# Mutations in a minibinder designed against a bacterial PaaI family thioesterase

Target sequence: MNVTEVQEFLDTEFPQMNHGGKTFSIESVRPRGAVVRMQYHDRHIRPGGTISGPSMMALADYAMYVALLAGLGPVALAVTTNLSINFLRKPGPRDMLADCEVMKLGSRLAVGEVRLTSEGSDEIVAHVVCTYAIPPEK

Starting binder: RRRRRRRIRRRYEREFRDEDGGRVLFIIDFTADDDDSATASVNVIMFDDDESAFRLARRGFLEVIEEFWNRFIN

Structure prediction before any mutation:
Amino acid sequence: MNVTEVQEFLDTEFPQMNHGGKTFSIESVRPRGAVVRMQYHDRHIRPGGTISGPSMMALADYAMYVALLAGLGPVALAVTTNLSINFLRKPGPRDMLADCEVMKLGSRLAVGEVRLTSEGSDEIVAHVVCTYAIPPEK
Amino acid sequence: RRRRRRRIRRRYEREFRDEDGGRVLFIIDFTADDDDSATASVNVIMFDDDESAFRLARRGFLEVIEEFWNRFIN
Repeated sequence: MNVTEVQEFLDTEFPQMNHGGKTFSIESVRPRGAVVRMQYHDRHIRPGGTISGPSMMALADYAMYVALLAGLGPVALAVTTNLSINFLRKPGPRDMLADCEVMKLGSRLAVGEVRLTSEGSDEIVAHVVCTYAIPPEK
Repeated sequence: RRRRRRRIRRRYEREFRDEDGGRVLFIIDFTADDDDSATASVNVIMFDDDESAFRLARRGFLEVIEEFWNRFIN
């Protein structure tokens, strides 16, 4: 699937991801990966000007799912079974980019790696490894 | 000897069930050693390989993360 197709699928199957306005946007997709942007909003910031840990985990999970849709097509009910994150640096008050590379793309299981960076920097803010389970066909 | 920052370790388990008998267990582990670095993991155990377990796992994933963070980190 291309960017437009993935976005249309997500809008149909997961409309609640847009509650409170659009936070995530798909920058690009490739056969085994995706780049997703998280828009900087005041509600994502802890007091003290730092993007929250849960927001970074949500961004990484979203980027992984986008990469799966791009590579496999419309798999509506794929779920995370493991997400491991290393928070390496505090993010700045800017948009954040998630670059996902899928390492295993099977019929029942997918494994990927996500690198989070702040806009304008190549320094990794967080490093994520994800595993998705894909339900068996009926 | 206590001049180093304490290592913070937290473990959180949260089970979801639905009326169809679906059961999912979320396990969150969190470790922090210094000012700017930490590690977290979320493991999701589905007790059945059916659609109800998958729906519970999908619905609960971000909810459990936010619950944990609000209770133990923020």

All structures and binding outcomes were predicted from modelled complexes rather than measured.

## Round 1: A40V/E51D/L62M

Binder Ala40, on the third strand, made only a backbone hydrogen bond to target Ile85, while helical Glu51 and Leu62 touched target Leu77 and Ala58, respectively. Benchmarked against the starting design, the variant ranked higher for predicted binding and became the baseline.

Val40 kept the bond and added contacts with target Met57, Ile85 and Phe87. Met62 also reached target Pro54, and Asp51 stayed beside Leu77. Extra nonpolar burial probably outweighed a lost salt bridge between binder Asp36 and target Lys90.

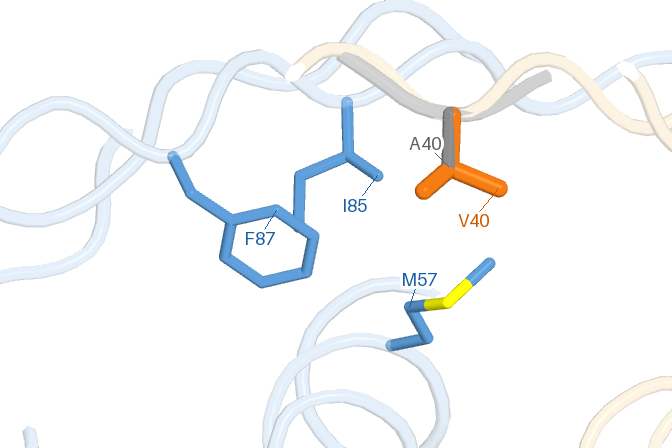
A40V with target Met57, Ile85 and Phe87 (old side chain gray, new orange, target blue). Here and below, any dashes link polar atoms that lie close in one sampled model; the text counts only contacts that most of the models share.

## Round 2: N43S/D51F

Binder Asn43 hydrogen-bonded to target Asn82, and Asp51 touched target Leu77. Computed binding was essentially unaltered, so the baseline stood.

Ser43 preserved the hydrogen bond. Phe51 added contacts with target Pro135 and Lys138 without evident benefit.

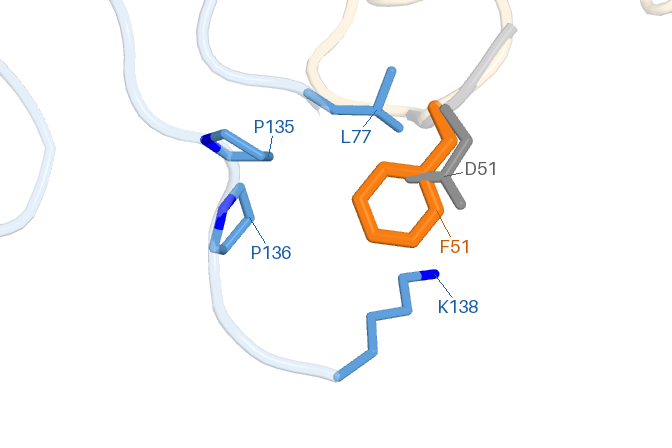
D51F with target Leu77, Pro135, Pro136 and Lys138.

## Round 3: D36W/N43S/M46H

Binder Asp36 grazed target Phe87, Leu88 and Lys90, Asn43 bonded to target Asn82, and Met46 lay against target Val79. The predicted outcome was a steep decline, and the mutations were dropped.

Trp36 remained peripheral, His46 only brushed target Val79 and Thr81, and binder Ala57 lost Val79. Since N43S had been tolerated in round 2, poorer nonpolar cover of Val79 was a plausible cause, though D36W could have contributed.

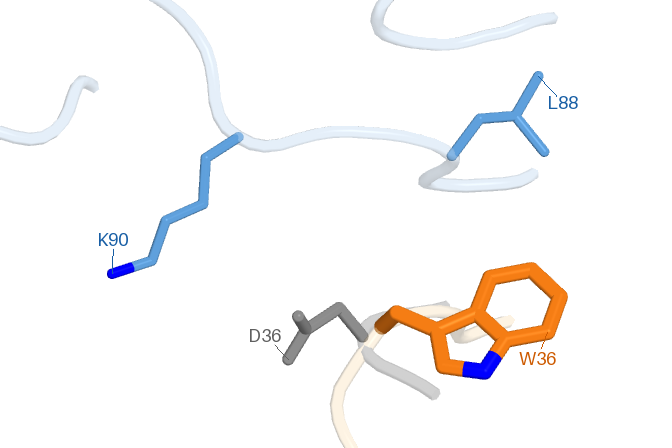
D36W with target Leu88 and Lys90.

## Round 4: D51G/F54D/W69N

Binder Asp51 touched target Leu77. Phe54 covered target Leu77, Val79, Ala133, Ile134 and Pro135, and Trp69 covered target Gly53, Pro54, Met57 and Phe87. The variant ranked far below the baseline for predicted binding.

Gly51 made no steady contact, Asp54 retained only target Val79, and Asn69 only target Pro54. Short polar side chains probably left both largely nonpolar patches exposed.

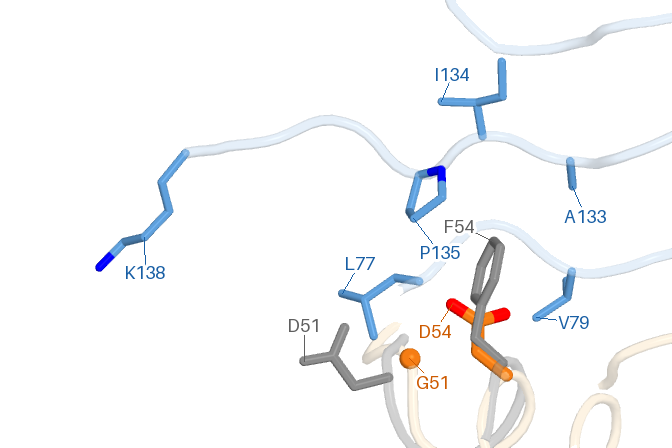
F54D/D51G with target Leu77, Val79, Ala133, Ile134, Pro135 and Lys138.

## Round 5: V40Y/M46F/F54M

Binder Val40 sat among target Met57, Ile85 and Phe87, Met46 touched target Val79, and Phe54 spanned the patch around target Leu77. Much weaker binding was computed, and the baseline was retained.

Tyr40 lost target Phe87, Phe46 shifted to target Thr81, and Met54 kept only target Val79 and Pro135. All three replacements were largely hydrophobic, suggesting that shape mattered too.

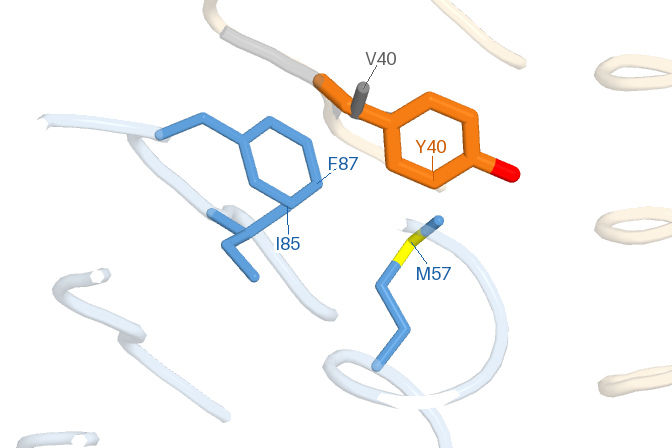
V40Y with target Met57, Ile85 and Phe87.

## Round 6: F54W/R58Y

Binder Phe54 occupied the target's Leu77 patch. Arg58 touched target Phe14 and Tyr65 and hydrogen-bonded to the backbone of Ala76 and Ala78. Predicted binding declined, and neither mutation was kept.

Trp54 reproduced the phenylalanine's contacts, whereas Tyr58 kept only target Phe14. The missing backbone bonds offered the likelier explanation.

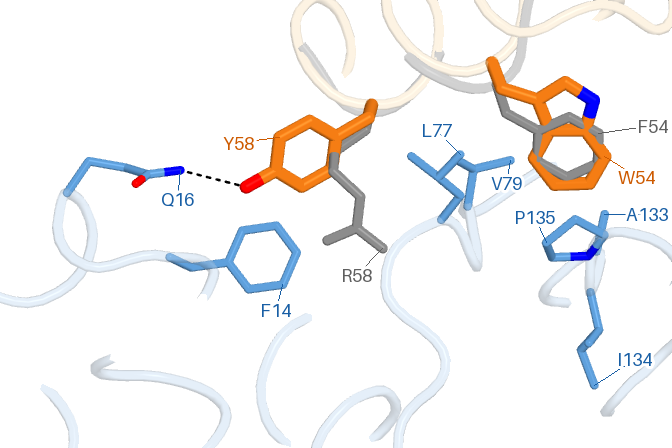
F54W/R58Y with target Phe14, Gln16, Leu77, Val79 and Ala133 to Pro135.

## Round 7: R55H/M62K

Binder Arg55 grazed target Leu77, and Met62 rested on target Pro54 and Ala58. Against the baseline, the pair ranked lower for predicted binding.

His55 settled against target Leu77, but Lys62 made no steady contact and binder Trp69 lost target Met57. A charged tip probably suited the nonpolar site at position 62 poorly.

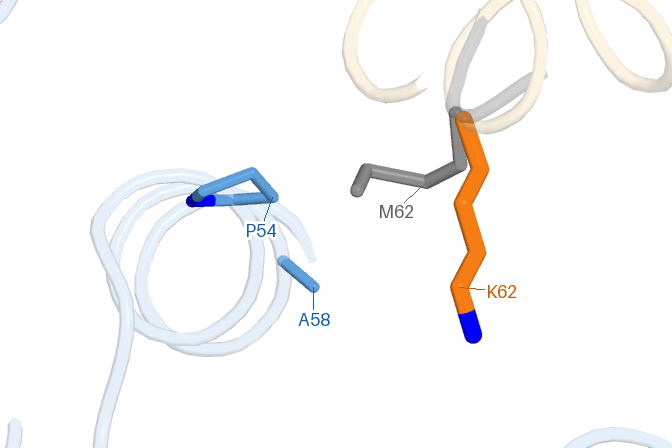
M62K with target Pro54 and Ala58.

## Round 8: A38V/V40I/V44M

Binder Ala38, Val40 and Val44 made backbone hydrogen bonds to target Phe87, Ile85 and Thr81, respectively, and both valines also made side-chain contacts. Computed binding was weaker, so the baseline stood.

The bonds survived and Val38 gained contact with target Phe87, but Ile40 no longer nestled against target Ile85, and binder Trp69 lost target Met57. The strand may have had little room for bulkier residues.

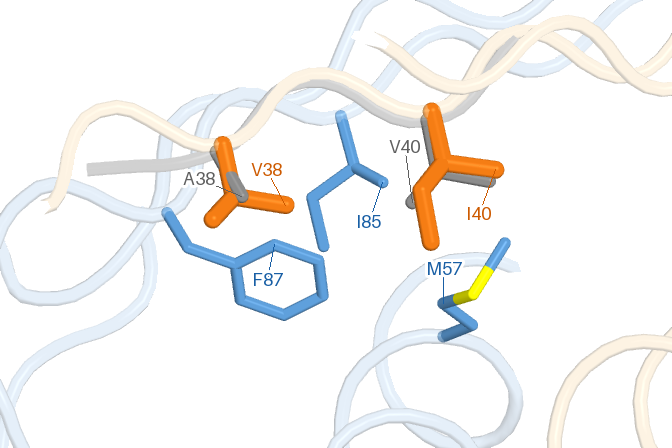
V40I/A38V with target Met57, Ile85 and Phe87.

## Round 9: A38S/V40A/M62L

Binder Ala38 paired with target Phe87, Val40 touched target Met57, Ile85 and Phe87, and Met62 touched target Pro54 and Ala58. The modelled outcome was a decline, and the variant was discarded.

Ser38 kept its backbone bond, while the two reversions surrendered their nonpolar gains from round 1. This supported a role for Val40, Met62 or both.

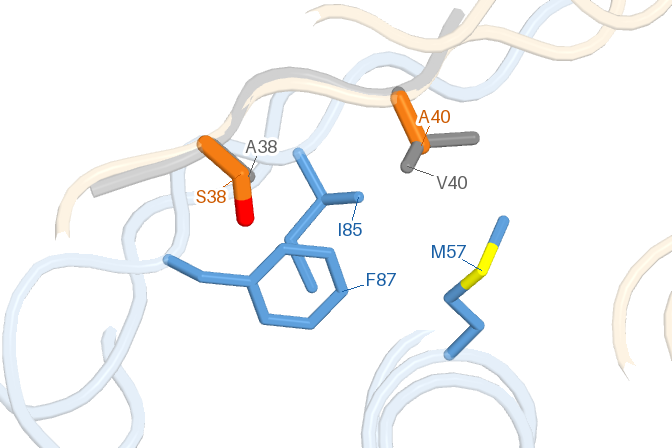
V40A/A38S with target Met57, Ile85 and Phe87.

## Round 10: D36V/T39A/I65V

Binder Asp36 was marginal to the interface, Thr39 hydrogen-bonded to target Asn86, and Ile65 touched target Pro54 and Met57. The variant ranked below the baseline for predicted binding.

Val36 had no steady contact, and Ala39, lacking a hydroxyl, lost the bond. Val65 kept both partners, but binder Val40 lost target Phe87 and Trp69 lost target Met57. Either the missing bond or looser packing could have been responsible.

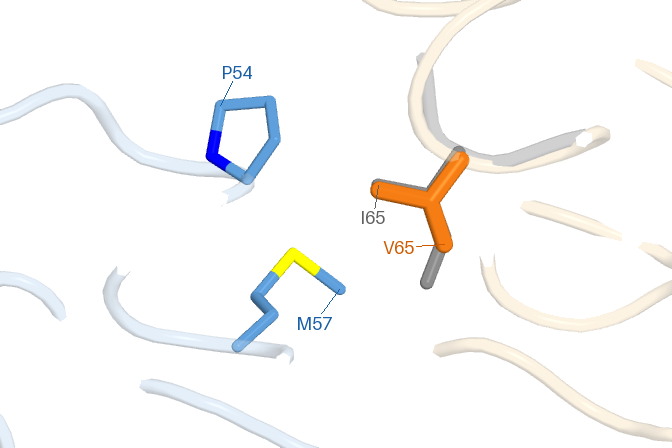
I65V with target Pro54 and Met57.

## Round 11: R58Q/M62F/I65V

Binder Arg58 bonded to the backbone of target Ala76 and Ala78, while Met62 and Ile65 flanked target Pro54. Weaker binding was computed, and the mutations were set aside.

Gln58 kept both bonds and Val65 both partners. Phe62 traded target Pro54 for Met57 and Asp61, while binder Val40, Phe61 and Trp69 each lost a contact. The ring may have crowded its neighbours, although I65V had also accompanied the previous decline.

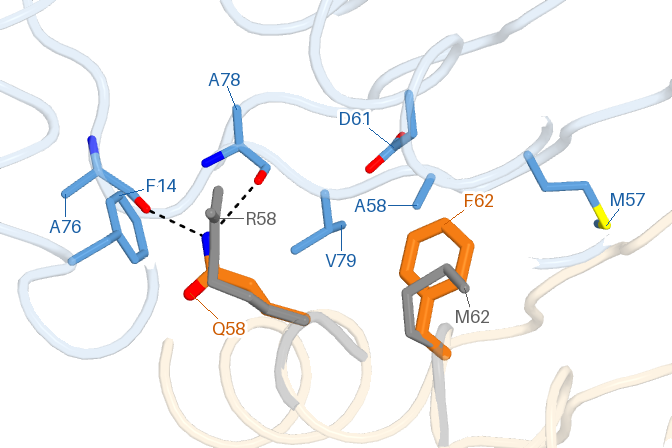
R58Q/M62F with target Phe14, Met57, Ala58, Asp61, Ala76, Ala78 and Val79.

## Round 12: S41Y/W69H

Binder Ser41 hydrogen-bonded to target Ser84, and Trp69 covered target Gly53, Pro54, Met57 and Phe87. Predicted binding fell, leaving the baseline in place.

Tyr41 touched target Ser84 without bonding. His69, like Asn69 earlier, reached only target Pro54, suggesting that this patch needed a larger, less polar side chain.

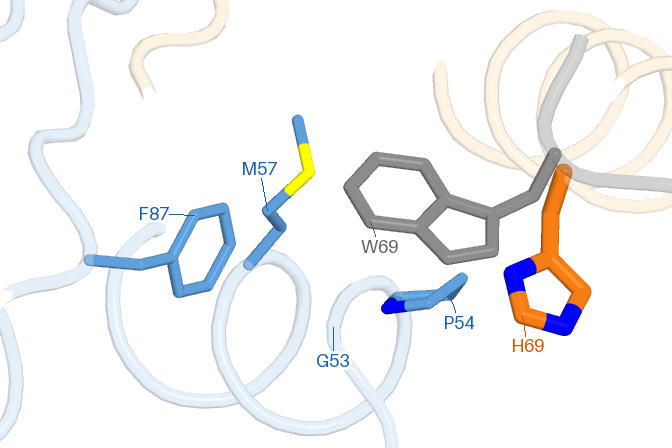
W69H with target Gly53, Pro54, Met57 and Phe87.

## Round 13: S52D/F54R

Binder Ser52 had no steady target contact, and Phe54 lay across target Leu77, Val79 and Ala133 to Pro135. The pair ranked higher for predicted binding and became the new baseline.

Asp52 also stayed clear of the target. Arg54 kept all the ring's partners except Ile134 and hydrogen-bonded to the backbone of target Leu77 and Ala133. It probably drove the gain by combining a long aliphatic stem with donors for backbone carbonyls, bonds that aspartate, methionine and tryptophan had not made.

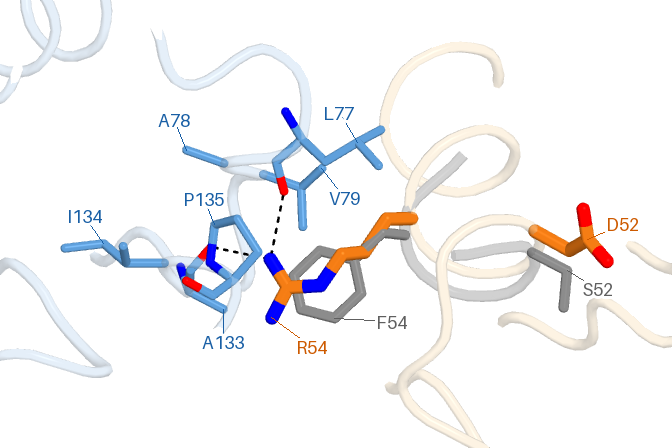
F54R/S52D with target Leu77 to Val79 and Ala133 to Pro135.

## Round 14: S41D/W69F

Binder Ser41 bonded to target Ser84, and Trp69 covered the patch around target Pro54. Computed binding was about the same, and the round 13 baseline was kept.

Asp41 bonded to target Asn82 as well as Ser84, while binder Arg58 lost its bond to target Ala76. Phe69 retained all four of tryptophan's partners, so a nonpolar ring apparently sufficed.

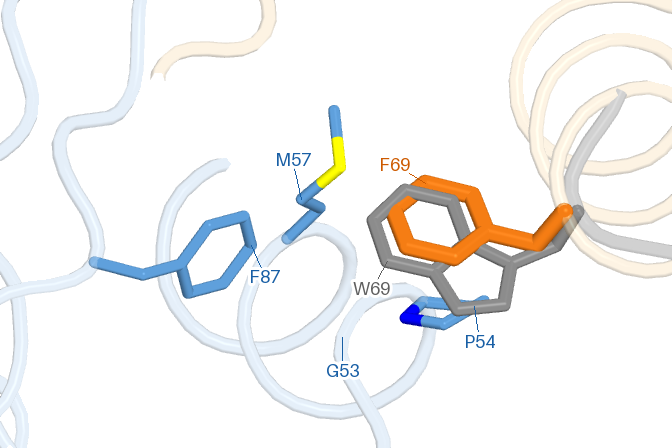
W69F with target Gly53, Pro54, Met57 and Phe87.

## Round 15: D29N/S37L/W69F

Binder Asp29 made no steady target contact, Ser37 grazed target Phe87, and Trp69 lay over the Pro54 patch. The predicted outcome was no appreciable change, and the baseline stood.

Asn29 stayed off the interface, and Leu37 reached target Leu88 without evident gain. Phe69 again matched tryptophan's contacts.

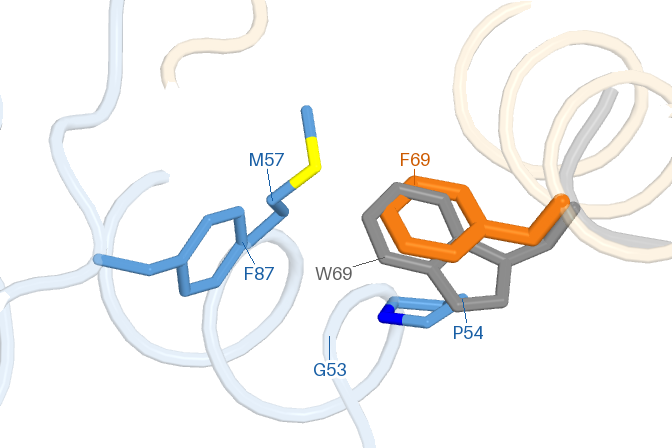
W69F with target Gly53, Pro54, Met57 and Phe87.

## Round 16: S37N/V44H

Binder Ser37 was peripheral, whereas Val44 lay against target Thr80 and Thr81 and paired with the latter's backbone. The variant ranked far below the baseline for predicted binding.

Asn37 remained marginal. His44 gained a bond to the target Thr80 backbone and contact with Val79, but binder Met46 lost Val79, Val40 lost target Ile85, and Arg58 lost its bond to target Ala76. The bulky polar ring probably disturbed a snug site.

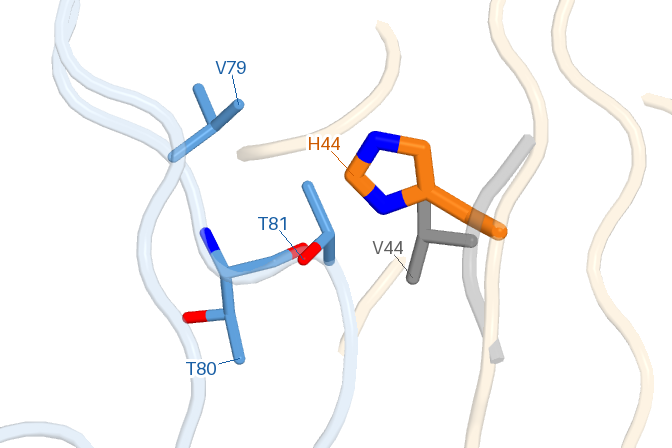
V44H with target Val79, Thr80 and Thr81.

## Round 17: D35E/V40F/F61P

Binder Asp35 grazed target Lys90, Val40 touched target Met57, Ile85 and Phe87, and Phe61 touched target Asp61, Thr80 and Leu83. Much weaker binding was computed, and the variant was dropped.

Glu35 and Pro61 made no steady contacts, and Phe40, like Tyr40, lost target Phe87. Proline removed a central ring and probably strained the helix, though its effect was not isolated.

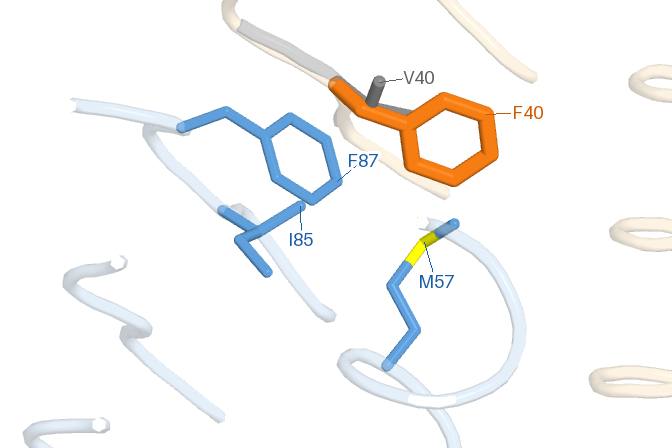
V40F with target Met57, Ile85 and Phe87.

## Final design and target preferences

The round 13 design, carrying A40V/E51D/S52D/F54R/L62M, was the best overall. It ranked above the start for predicted binding and had a confidently modelled interface.

Final binder: RRRRRRRIRRRYEREFRDEDGGRVLFIIDFTADDDDSATVSVNVIMFDDDDDARRLARRGFMEVIEEFWNRFIN

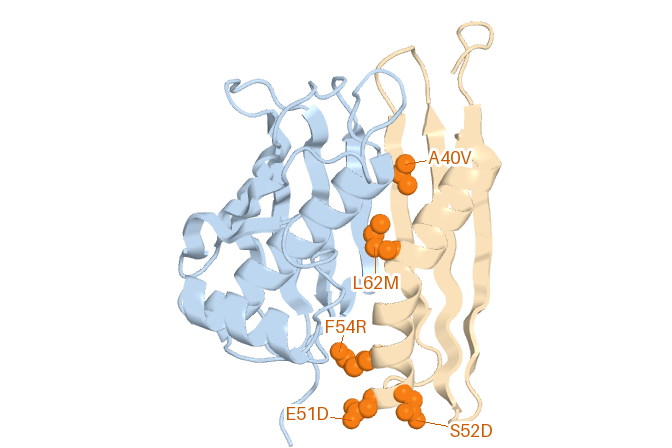
The final complex, with target pale blue, binder pale orange and side chains differing from the start as orange spheres.

The predictions favored a binder strand paired through positions 38, 40, 42 and 44 with target Phe87, Ile85, Leu83 and Thr81. Compact valines suited positions 40 and 44, and Met46 covered target Val79. Polar side chains at 39, 41 and 43 bonded to target Asn86, Ser84 and Asn82.

On the binder helix, the predictions favored arginine at 54 and a long hydrogen-bond donor at 58, both reaching target backbone near Leu77. Phe61, Met62, Ile65 and tryptophan or phenylalanine at 69 supplied nonpolar cover from target Leu83 across to Pro54 and Met57.

Although mutations were never tested singly, the predictions argued against aromatic rings at binder position 40, histidine at 44 or 46, aspartate at 54, proline at 61, lysine at 62 and small polar residues at 69. Extra peripheral contacts from positions 37 and 51 brought no computed gain.